The target is 2,3,4,5-tetrahydropyridine-2,6-dicarboxylate N-acetyltransferase.

Target sequence: MVLLSFAGRTPEVHETAWIAENASLIGKVRVHPDASVWFGAVLRGDIDEIELGAGSNLQDNVVVHTEQGSPAIVGSGVSVGHGAVVHGCTIEDGCLIGMNATVLTGAVVGRDSLVAAGSVVLEGAVIPPRSLVAGVPGKVRRELTDEEIAALHGNASRYVTRAAVYRAEG

Starting minibinder sequence: FRYADLSPEQKEELIDNYAEAQILFLPLEQKIYEEGDEEAARKYAELQARVGGLDPAELRALIDRLRQ

Predicted structure:
Amino acid sequence: MVLLSFAGRTPEVHETAWIAENASLIGKVRVHPDASVWFGAVLRGDIDEIELGAGSNLQDNVVVHTEQGSPAIVGSGVSVGHGAVVHGCTIEDGCLIGMNATVLTGAVVGRDSLVAAGSVVLEGAVIPPRSLVAGVPGKVRRELTDEEIAALHGNASRYVTRAAVYRAEG
Amino acid sequence: FRYADLSPEQKEELIDNYAEAQILFLPLEQKIYEEGDEEAARKYAELQARVGGLDPAELRALIDRLRQ
């Protein structure tokens, strides 16, 4: 893992979190318990802060950046799929951000929502809880069911288990 | 079908149906992983094999059937 200080701020990583060897964390970044940052991901907290909540995962080549006044806050139990971009926005607990989706500055993705792969959630968009979001631009398509939300949580839990294996081995 | 031949409404329908397919994979995966559910595994394999080749109406029909 590459941990770089910037402007007197150093990434803070909880002892039970796992960071892949080729991930890069810069500046004001906080990684909470059981969270994981996967291969080639970049968290650049050189403008505003980045928070990665407990049990959340940033999969391969995820990019997180910020703007002044717009921190990137990823809640607990969130999955962020391969190659997604999280830029100065809030992703509330229990969400799944599909691979190659983009969530732009000032957006709020409400709890227990799914942003479909390849979607673009525009700047300042406020997505209600329990939403299925898809398209460019991303639009709420319907509400998720309890079974579907349980499956989002199950996905995040499987990543916690898999990351624990990587952490134990080395 | 050819994507270029779809109407704007059909293109929106395709977006909806792909999102539905994406969410449908998750409960199926969970049943396979936690229960070894063979019916879920068959549904998963069918969805994976067909999702990319169906026009909007065909994909909708597949999704509706697999949800039962």
């Amino acid at each position: 893992m590459v941990l770089l200080s910037f402007a007197g701020r150093t990434p803070e990583v909880h002892e039970t979190a796992w960071i892949a060897e080729n991930a890069s964390l810069i500046g004001k970044v906080r990684v909470h318990p059981d969270a994981s940052v996967w291969f080639g991901a970049v968290l650049r907290g050189d403008i505003d802060e980045i928070e990665l909540g407990a049990g959340s995962n940033l999969q391969d080549n995820v990019v997180v950046h910020t703007e002044q006044g717009s921190p990137a806050i990823v809640g607990s139990g969130v999955s962020v799929g391969h190659g997604a971009v999280v830029h100065g926005c809030t992703i509330e607990d229990g969400c799944l951000i599909g691979m190659n989706a983009t969530v732009l500055t000032g957006a709020v993705v409400g709890r227990d929502s799914l942003v479909a792969a390849g979607s673009v959630v525009l700047e300042g968009a406020v997505i209600p809880p329990r939403s299925l979001v898809a398209g460019v631009p991303g639009k709420v398509r319907r509400e998720l069911t309890d079974e579907e939300i349980a499956a989002l949580h199950g996905n995040a839990s499987r990543y916690v288990t898999r990351a624990a294996v990587y952490r134990a081995e080395g | 079908f050819r994507y270029a031949d779809l109407s704007p409404e059909q293109k929106e329908e395709l977006i909806d149906n792909y999102a539905e397919a994406q969410i449908l994979f998750l409960p199926l995966e969970q049943k396979i992983y936690e229960e070894g559910d063979e019916e879920a595994a068959r549904k998963y394999a069918e969805l994976q094999a067909r999702v990319g080749g169906l026009d909007p109406a065909e994909l909708r029909a597949l999704i509706d059937r697999l949800r039962q």

Every structure and every outcome here is a prediction model's view of the interface, not a laboratory measurement.

## Q22E + L26F

Two mutations on the binder's first helix, Q22E and L26F, come together, and computed binding goes up. In the starting design, the binder's Gln22 packs on target Ala116 and Ala117 and hydrogen-bonds to the backbone of Ala117; Glu22 keeps all of that. The larger change is at position 26. Leu26 touches only target Leu96, while Phe26 reaches Leu96, Leu114, Ala151, Leu152 and Asn155. A bigger, aromatic side chain probably covers this largely greasy patch better, though the pair leaves each mutation's share open. Both carry forward in the new running best.

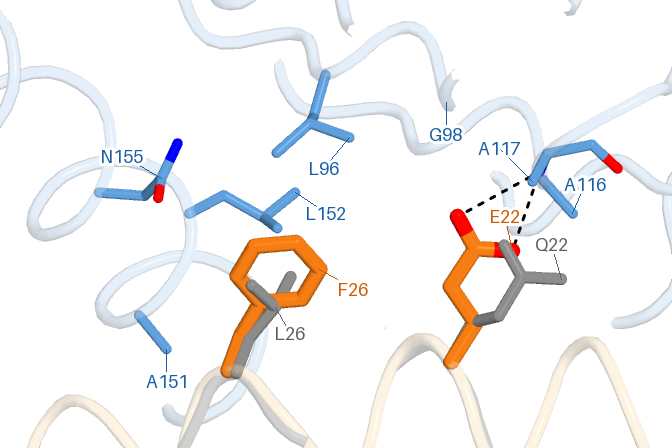
The old side chains are gray, the new ones from Q22E and L26F orange, and target residues including Leu96, Ala117, Leu152 and Asn155 blue. In every panel, a dashed line is a polar contact in that particular model; only those that persist from model to model count as bonds in the text.

## F26A + E29Q

This design joins F26A to E29Q, one helical turn further along, and computed binding goes down sharply. In the running best, Phe26 spans Leu96, Leu114, Ala151, Leu152 and Asn155 of the target, and the binder's Glu29 forms a salt bridge with target Arg158. In the new design, neither replacement is placed reliably. Alanine has little surface to offer the greasy patch, and glutamine has no charge to pair with Arg158. Either loss may contribute; this design cannot separate them. The running best stays.

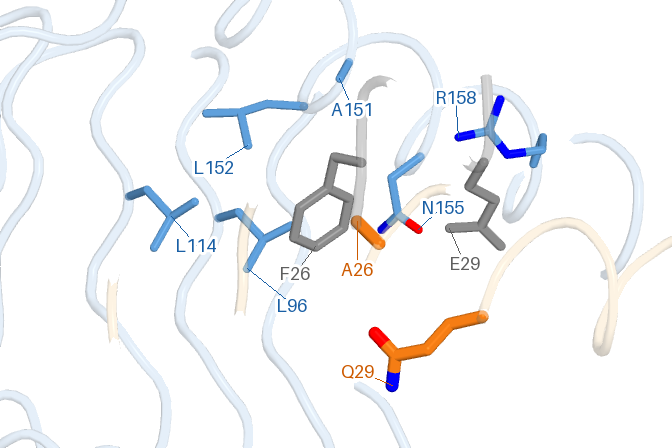
F26A and E29Q, with target residues Leu96, Leu114, Ala151, Leu152, Asn155 and Arg158.

## F25M + F26A

Here F26A comes with its neighbor, F25M, and the design is predicted to bind more weakly than the running best. The binder's Phe25 has no lasting contact with the target, and neither does Met25. At position 26, contact with five target residues shrinks to Ala151 alone. The likelier reason is the small size of alanine, but a contribution from F25M is not ruled out. The running best is unchanged.

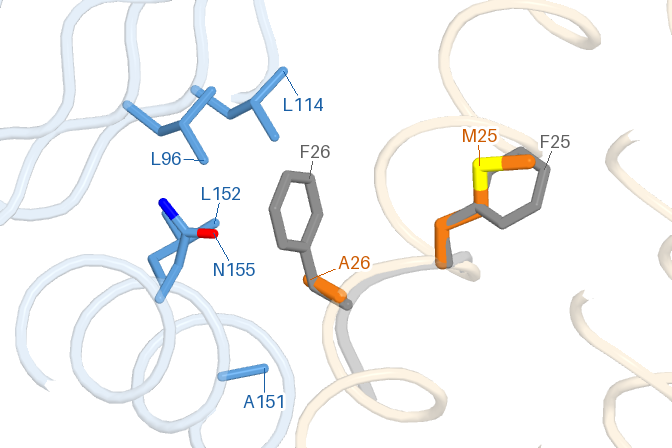
F25M and F26A, with target residues Leu96, Leu114, Ala151, Leu152 and Asn155.

## F26T + Y33H

F26T pairs with Y33H, near the far end of the same helix, and the combination is predicted to be very harmful. Thr26 keeps only Ala151 from the set of target residues that Phe26 covers. His33 still packs on target Arg158, as Tyr33 does, while the binder's Pro27 loses its contact with target Glu148. Threonine is smaller and more polar than phenylalanine, which plausibly suits the patch poorly. How much Y33H adds to the drop is unknown. The running best holds.

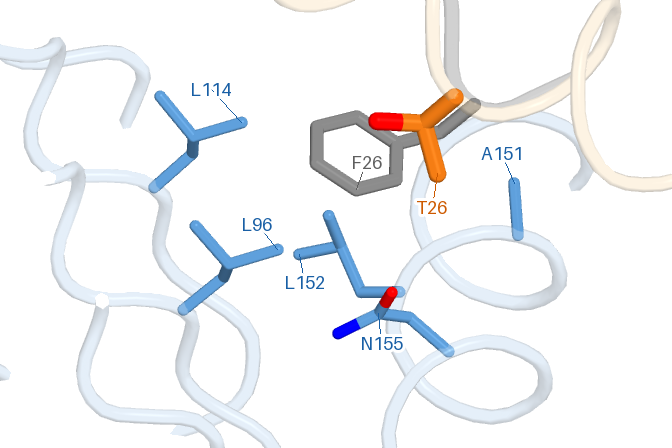
F26T, with target residues Leu96, Leu114, Ala151, Leu152 and Asn155.

## A19N + Y33R

The mutations are A19N, in the middle of the first helix, and Y33R, and computed binding falls a long way. In the running best, the binder's Ala19 packs on target Leu132, in a strand, and Tyr33 packs on Arg158, in a helix. With both replaced, the model settles on no dependable position for either. Arg33 would bring positive charge toward the positively charged Arg158, a plausible problem, but Asn19 could be just as responsible. The running best goes on as before.

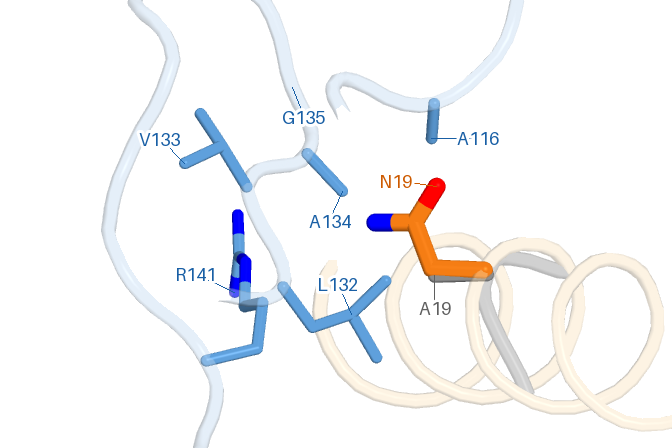
A19N laid onto the earlier design's pose, with target residues including Leu132, Ala134 and Arg141.

## D16W

D16W stands alone, so its effect can be read directly: it is predicted to be very harmful. The binder's Asp16, on the side of the first helix facing the target's strands, forms a salt bridge with target Arg141. Trp16 has no trustworthy placement, and that salt bridge is gone. Tryptophan is large and uncharged, so it cannot replace the negative charge that answers the arginine. That is probably a good part of the loss. The running best keeps Asp16.

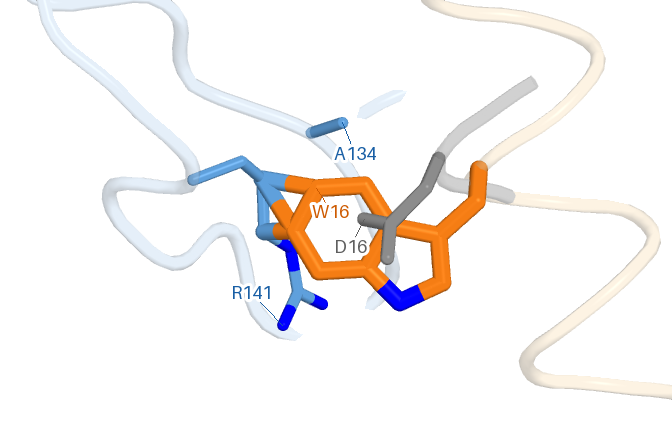
D16W, with target residues Ala134 and Arg141.

## F26I

F26I is a single mutation, and the design is predicted to bind more weakly. Ile26 packs only on Ala151, where Phe26 also covers target Leu96, Leu114, Leu152 and Asn155. Neighbors lose ground too: the binder's Ile23 lets go of Leu152, Pro27 of Glu148, and Glu29 of its salt bridge with Arg158. Isoleucine is nonpolar, so greasiness alone does not seem to be enough here; the size of the aromatic side chain likely matters. Phe26 stays in the running best.

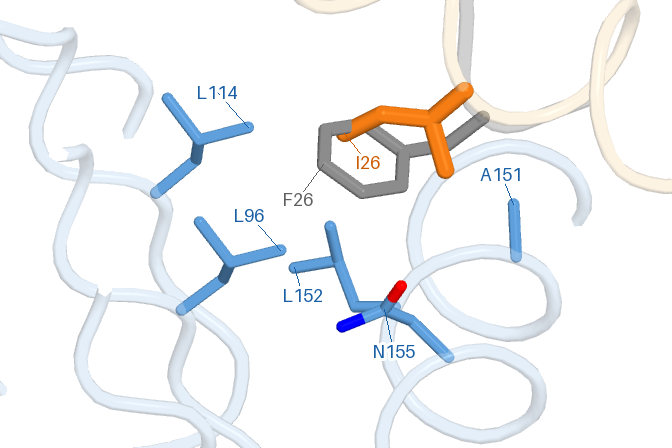
F26I, with target residues Leu96, Leu114, Ala151, Leu152 and Asn155.

## E12Y + I23M

E12Y, early in the first helix, joins I23M, almost three turns later, and computed binding drops steeply. The binder's Glu12 makes a salt bridge with target Arg141, while Ile23 packs among Leu114, Leu144, Glu148 and Leu152. Neither Tyr12 nor Met23 gets a pose worth relying on. Tyrosine lacks the negative charge that pairs with Arg141, a likely cost. Methionine is still nonpolar, so its part in the result is harder to judge. Nothing is carried forward.

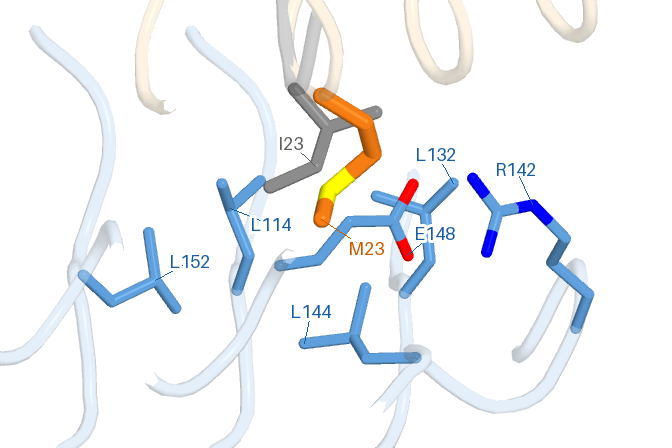
I23M laid onto the earlier design's pose, with target residues including Leu114, Leu144, Glu148 and Leu152.

## F26A

Now F26A appears by itself, and it is predicted to be very harmful. Ala26 has only a faint contact with target Ala151, in place of the broad contact Phe26 makes with Leu96, Leu114, Ala151, Leu152 and Asn155. The binder's Ile23 also loses Leu152, and Pro27 loses Glu148. With no partner mutation to share the blame, the result supports the idea that a small side chain leaves too much of this patch uncovered. The running best retains Phe26.

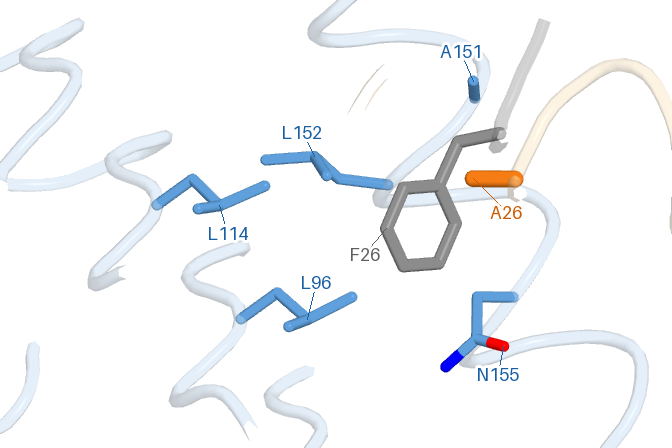
F26A alone, with target residues Leu96, Leu114, Ala151, Leu152 and Asn155.

## Y33W + R67D

Y33W changes the first helix and R67D the third, and together they make computed binding go down. Trp33 still packs on target Arg158, just as Tyr33 does. The binder's Arg67 sits near target Arg142, two like charges close together, and Asp67 has no stable contact at all. Removing that repulsion might be expected to help, so the contacts do not explain the decline, and neither mutation can be singled out. The running best remains in place.

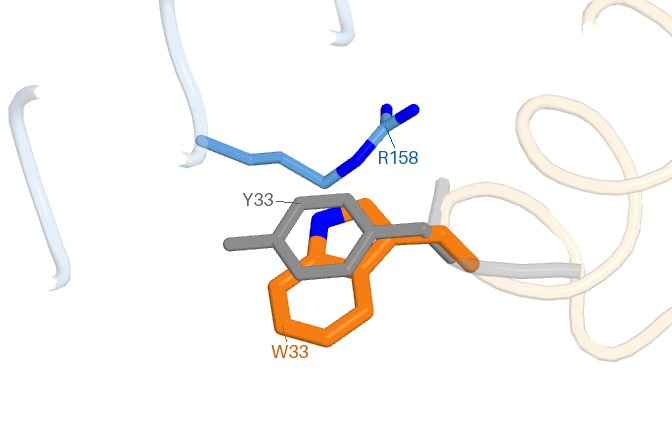
Y33W, with target residue Arg158.

## E12D

E12D shortens one acidic side chain, and it is predicted to be harmless, with binding about level with the running best. Glu12 and Asp12 both form a salt bridge with target Arg141. The negative charge survives the swap, which probably explains why so little changes. The running best still carries Glu12, since Asp12 offers no predicted gain.

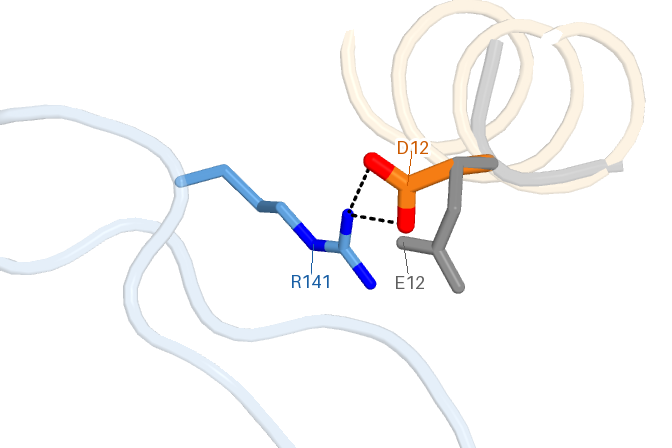
E12D, with target residue Arg141.

## A19M + E22R

A19M and E22R sit one turn apart on the first helix, and this design is predicted to bind far more weakly. In the running best, Ala19 packs on target Leu132, and Glu22 packs on Ala116 and Ala117 while its side chain hydrogen-bonds to the backbone of Ala117. The model places neither Met19 nor Arg22 with any certainty. Both new side chains are bulkier than the ones they replace, so crowding is a possible cause, but the two effects cannot be told apart. The running best stands.

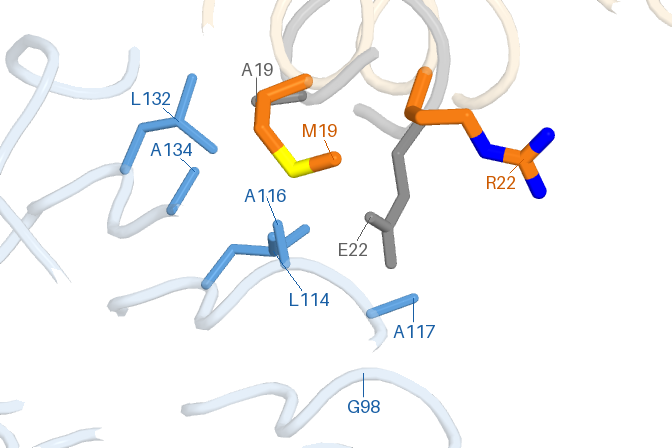
A19M and E22R laid onto the earlier design's pose, with target residues including Leu114, Ala116, Ala117 and Leu132.

## P27W

P27W is a single mutation beside Phe26, and computed binding goes up. The binder's Pro27 packs on target Glu147, Glu148 and Ala151, all in one helix. Trp27 packs on Glu147 alone but adds a hydrogen bond to it. Elsewhere, Phe26 loses Ala151 and Glu29 loses its salt bridge with Arg158. The contact list therefore does not fully account for the gain; tryptophan's larger side chain, able to pack and hydrogen-bond at once, may be part of it. Trp27 joins Glu22 and Phe26 in the new running best.

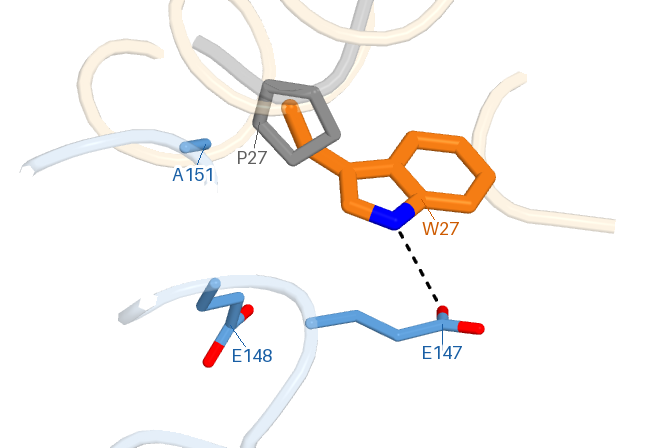
P27W, with target residues Glu147, Glu148 and Ala151.

## A19L

A19L tests position 19 without a partner, and the mutation is predicted to be very harmful. Leu19 trades target Leu132 for Ala134, and the binder's Ile23 picks up Leu132. Around them contacts disappear: Ile15 loses Ala134, Glu20 loses its packing on Arg142, and Glu22 loses Ala117. Leucine is as nonpolar as the site could ask, so its extra size is the likelier trouble, apparently unsettling its neighbors. Ala19 remains in the running best.

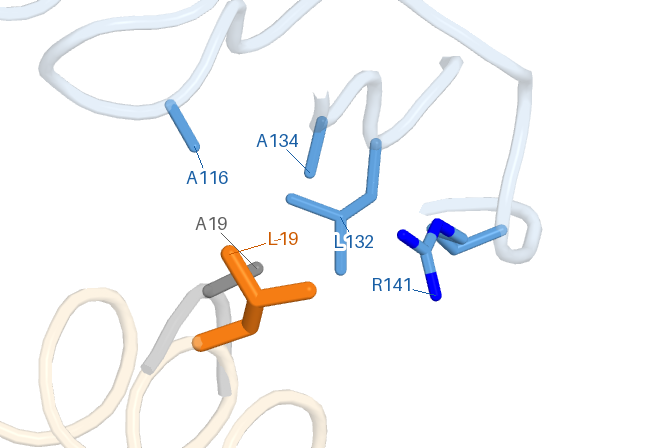
A19L, with target residues Ala116, Leu132, Ala134 and Arg141.

## E29Q

E29Q returns, this time alone and beside Trp27, and computed binding holds level. In this running best, Glu29 makes only light contact with target Asn155 and Arg158, its earlier salt bridge having gone. Gln29 makes a hydrogen bond to Arg158. Losing the negative charge probably costs little when that charge is no longer firmly paired. Glu29 stays in the running best.

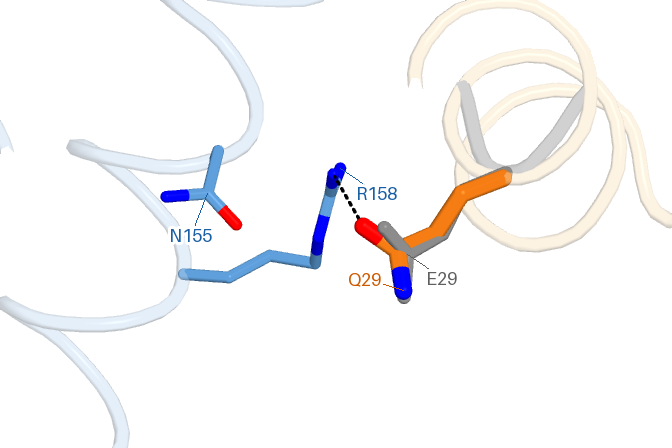
E29Q, with target residues Asn155 and Arg158.

## D16K + A19I

D16K and A19I fall on neighboring turns of the first helix, and computed binding drops heavily. Asp16 gives up its salt bridge with target Arg141, and Ala19 its packing on Leu132; neither Lys16 nor Ile19 is positioned with confidence. Lysine puts a positive charge where Arg141 is already positive, so repulsion is a likely factor. Ile19 is also larger than alanine, and the design does not divide the damage between them. The running best is kept.

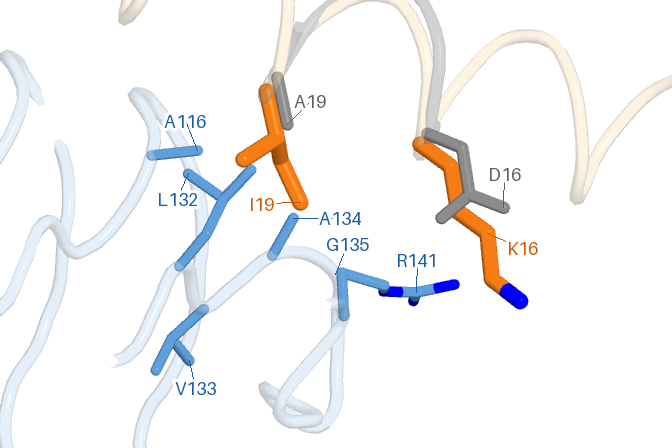
D16K and A19I laid onto the earlier design's pose, with target residues including Leu132, Ala134 and Arg141.

## E22F + W27N

E22F and W27N arrive together, and the design is predicted to bind much more weakly. Phe22 actually touches more of the target, packing on Leu96, Gly98, Leu114, Ala116 and Ala117, but the hydrogen bond to the backbone of Ala117 is lost. Asn27 packs on Glu148 instead of bonding to Glu147, though the binder's Lys31 gains a salt bridge with Glu147. Ile23 loses Leu144, and Phe26 loses Leu152. Phenylalanine's lack of polarity at position 22 may hurt, but W27N clouds the verdict. The running best does not change.

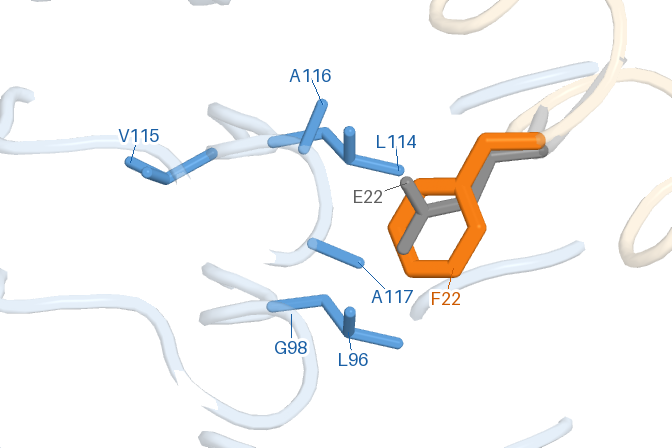
E22F, with target residues including Leu96, Leu114, Ala116 and Ala117.

## E12Q + R67Y

E12Q on the first helix meets R67Y on the third, and computed binding goes down. Gln12 only grazes target Arg141, where Glu12 holds a salt bridge. Arg67 sits near target Arg142 but pairs with Glu148; Tyr67 swaps that salt bridge for a hydrogen bond to Glu148. Ile15 also loses Ala134. Each mutation removes a charge that has an opposite partner, a plausible reason for the loss, with the split unknown. Glu12 and Arg67 stay.

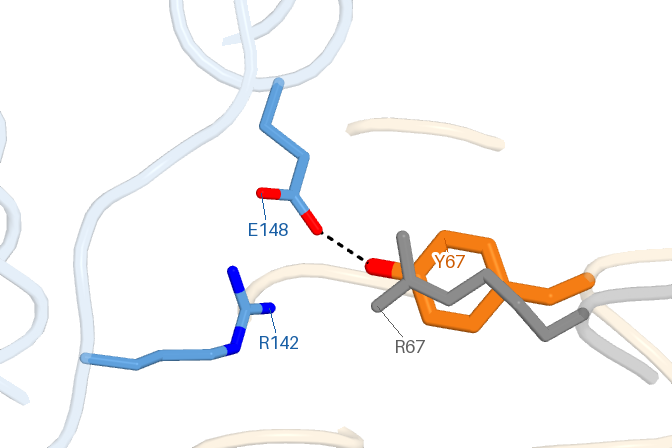
R67Y, with target residues Arg142 and Glu148.

## E58Q

E58Q lies on the third helix, and the mutation is predicted to be harmless, leaving binding about where it was. Neither Glu58 nor Gln58 has a lasting contact with the target. Changing a charge so far from any partner probably matters little. The running best keeps Glu58.

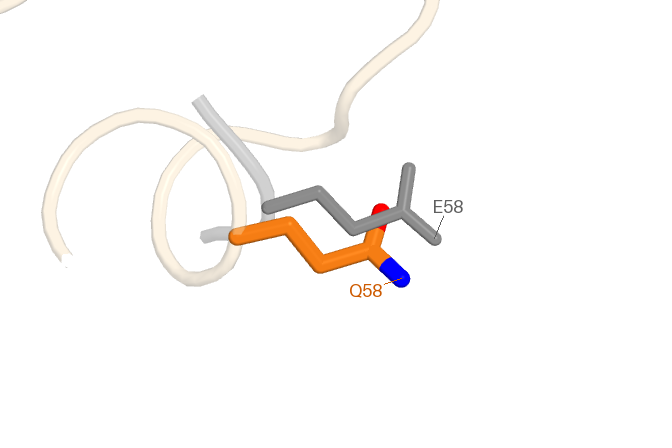
E58Q, with no target residue close enough to be drawn.

## What this target wants from a binder

The overall best design is the starting sequence with Q22E + L26F + P27W, and it is predicted to bind far more tightly than the start.

Final binder sequence: FRYADLSPEQKEELIDNYAEAEILFFWLEQKIYEEGDEEAARKYAELQARVGGLDPAELRALIDRLRQ

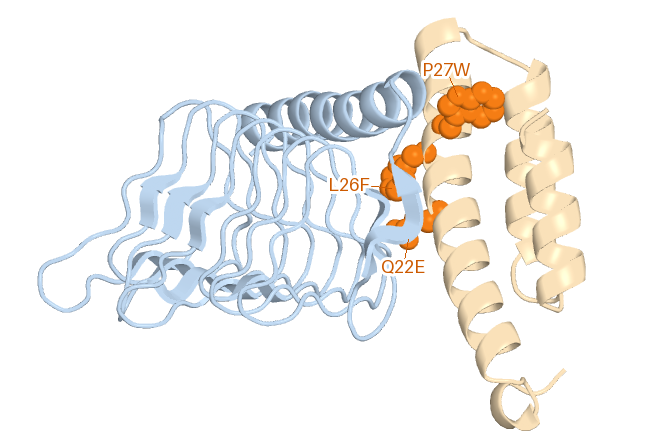
The whole final complex, with the target pale blue, the binder pale orange, and the side chains that differ from the start, at positions 22, 26 and 27, as orange spheres.

The first helix carries most of the modelled interface. At position 26, the predictions favor a large aromatic side chain against Leu96, Leu152 and Asn155: alanine and isoleucine both lose on their own, and threonine loses in company. At position 27, tryptophan beats proline, with Glu147 as its partner; asparagine appears only in a losing pair.

Arg141 wants negative charge. Aspartate serves as well as glutamate at position 12, while tyrosine and glutamine there occur only in losing pairs. At position 16, aspartate is best kept: tryptophan alone is very costly, and lysine fails alongside another mutation.

Position 19 favors small alanine against Leu132. Leucine alone is predicted to be very harmful, and asparagine, methionine and isoleucine all sit in poor combinations. At position 22, a side chain that hydrogen-bonds to the backbone of Ala117 looks sensible, but glutamate's edge over glutamine is never isolated, nor is the harm from arginine or phenylalanine.

Other lessons are softer. Tyr33 against Arg158 and Arg67 near Glu148 are reasonable to keep, since every design changing them does worse, though always with a second mutation. Position 29 tolerates glutamine once Trp27 is present, and position 58 appears free to vary, at least to glutamine. Above all, the predictions advise against shrinking Phe26, enlarging Ala19, or taking negative charge away from Arg141.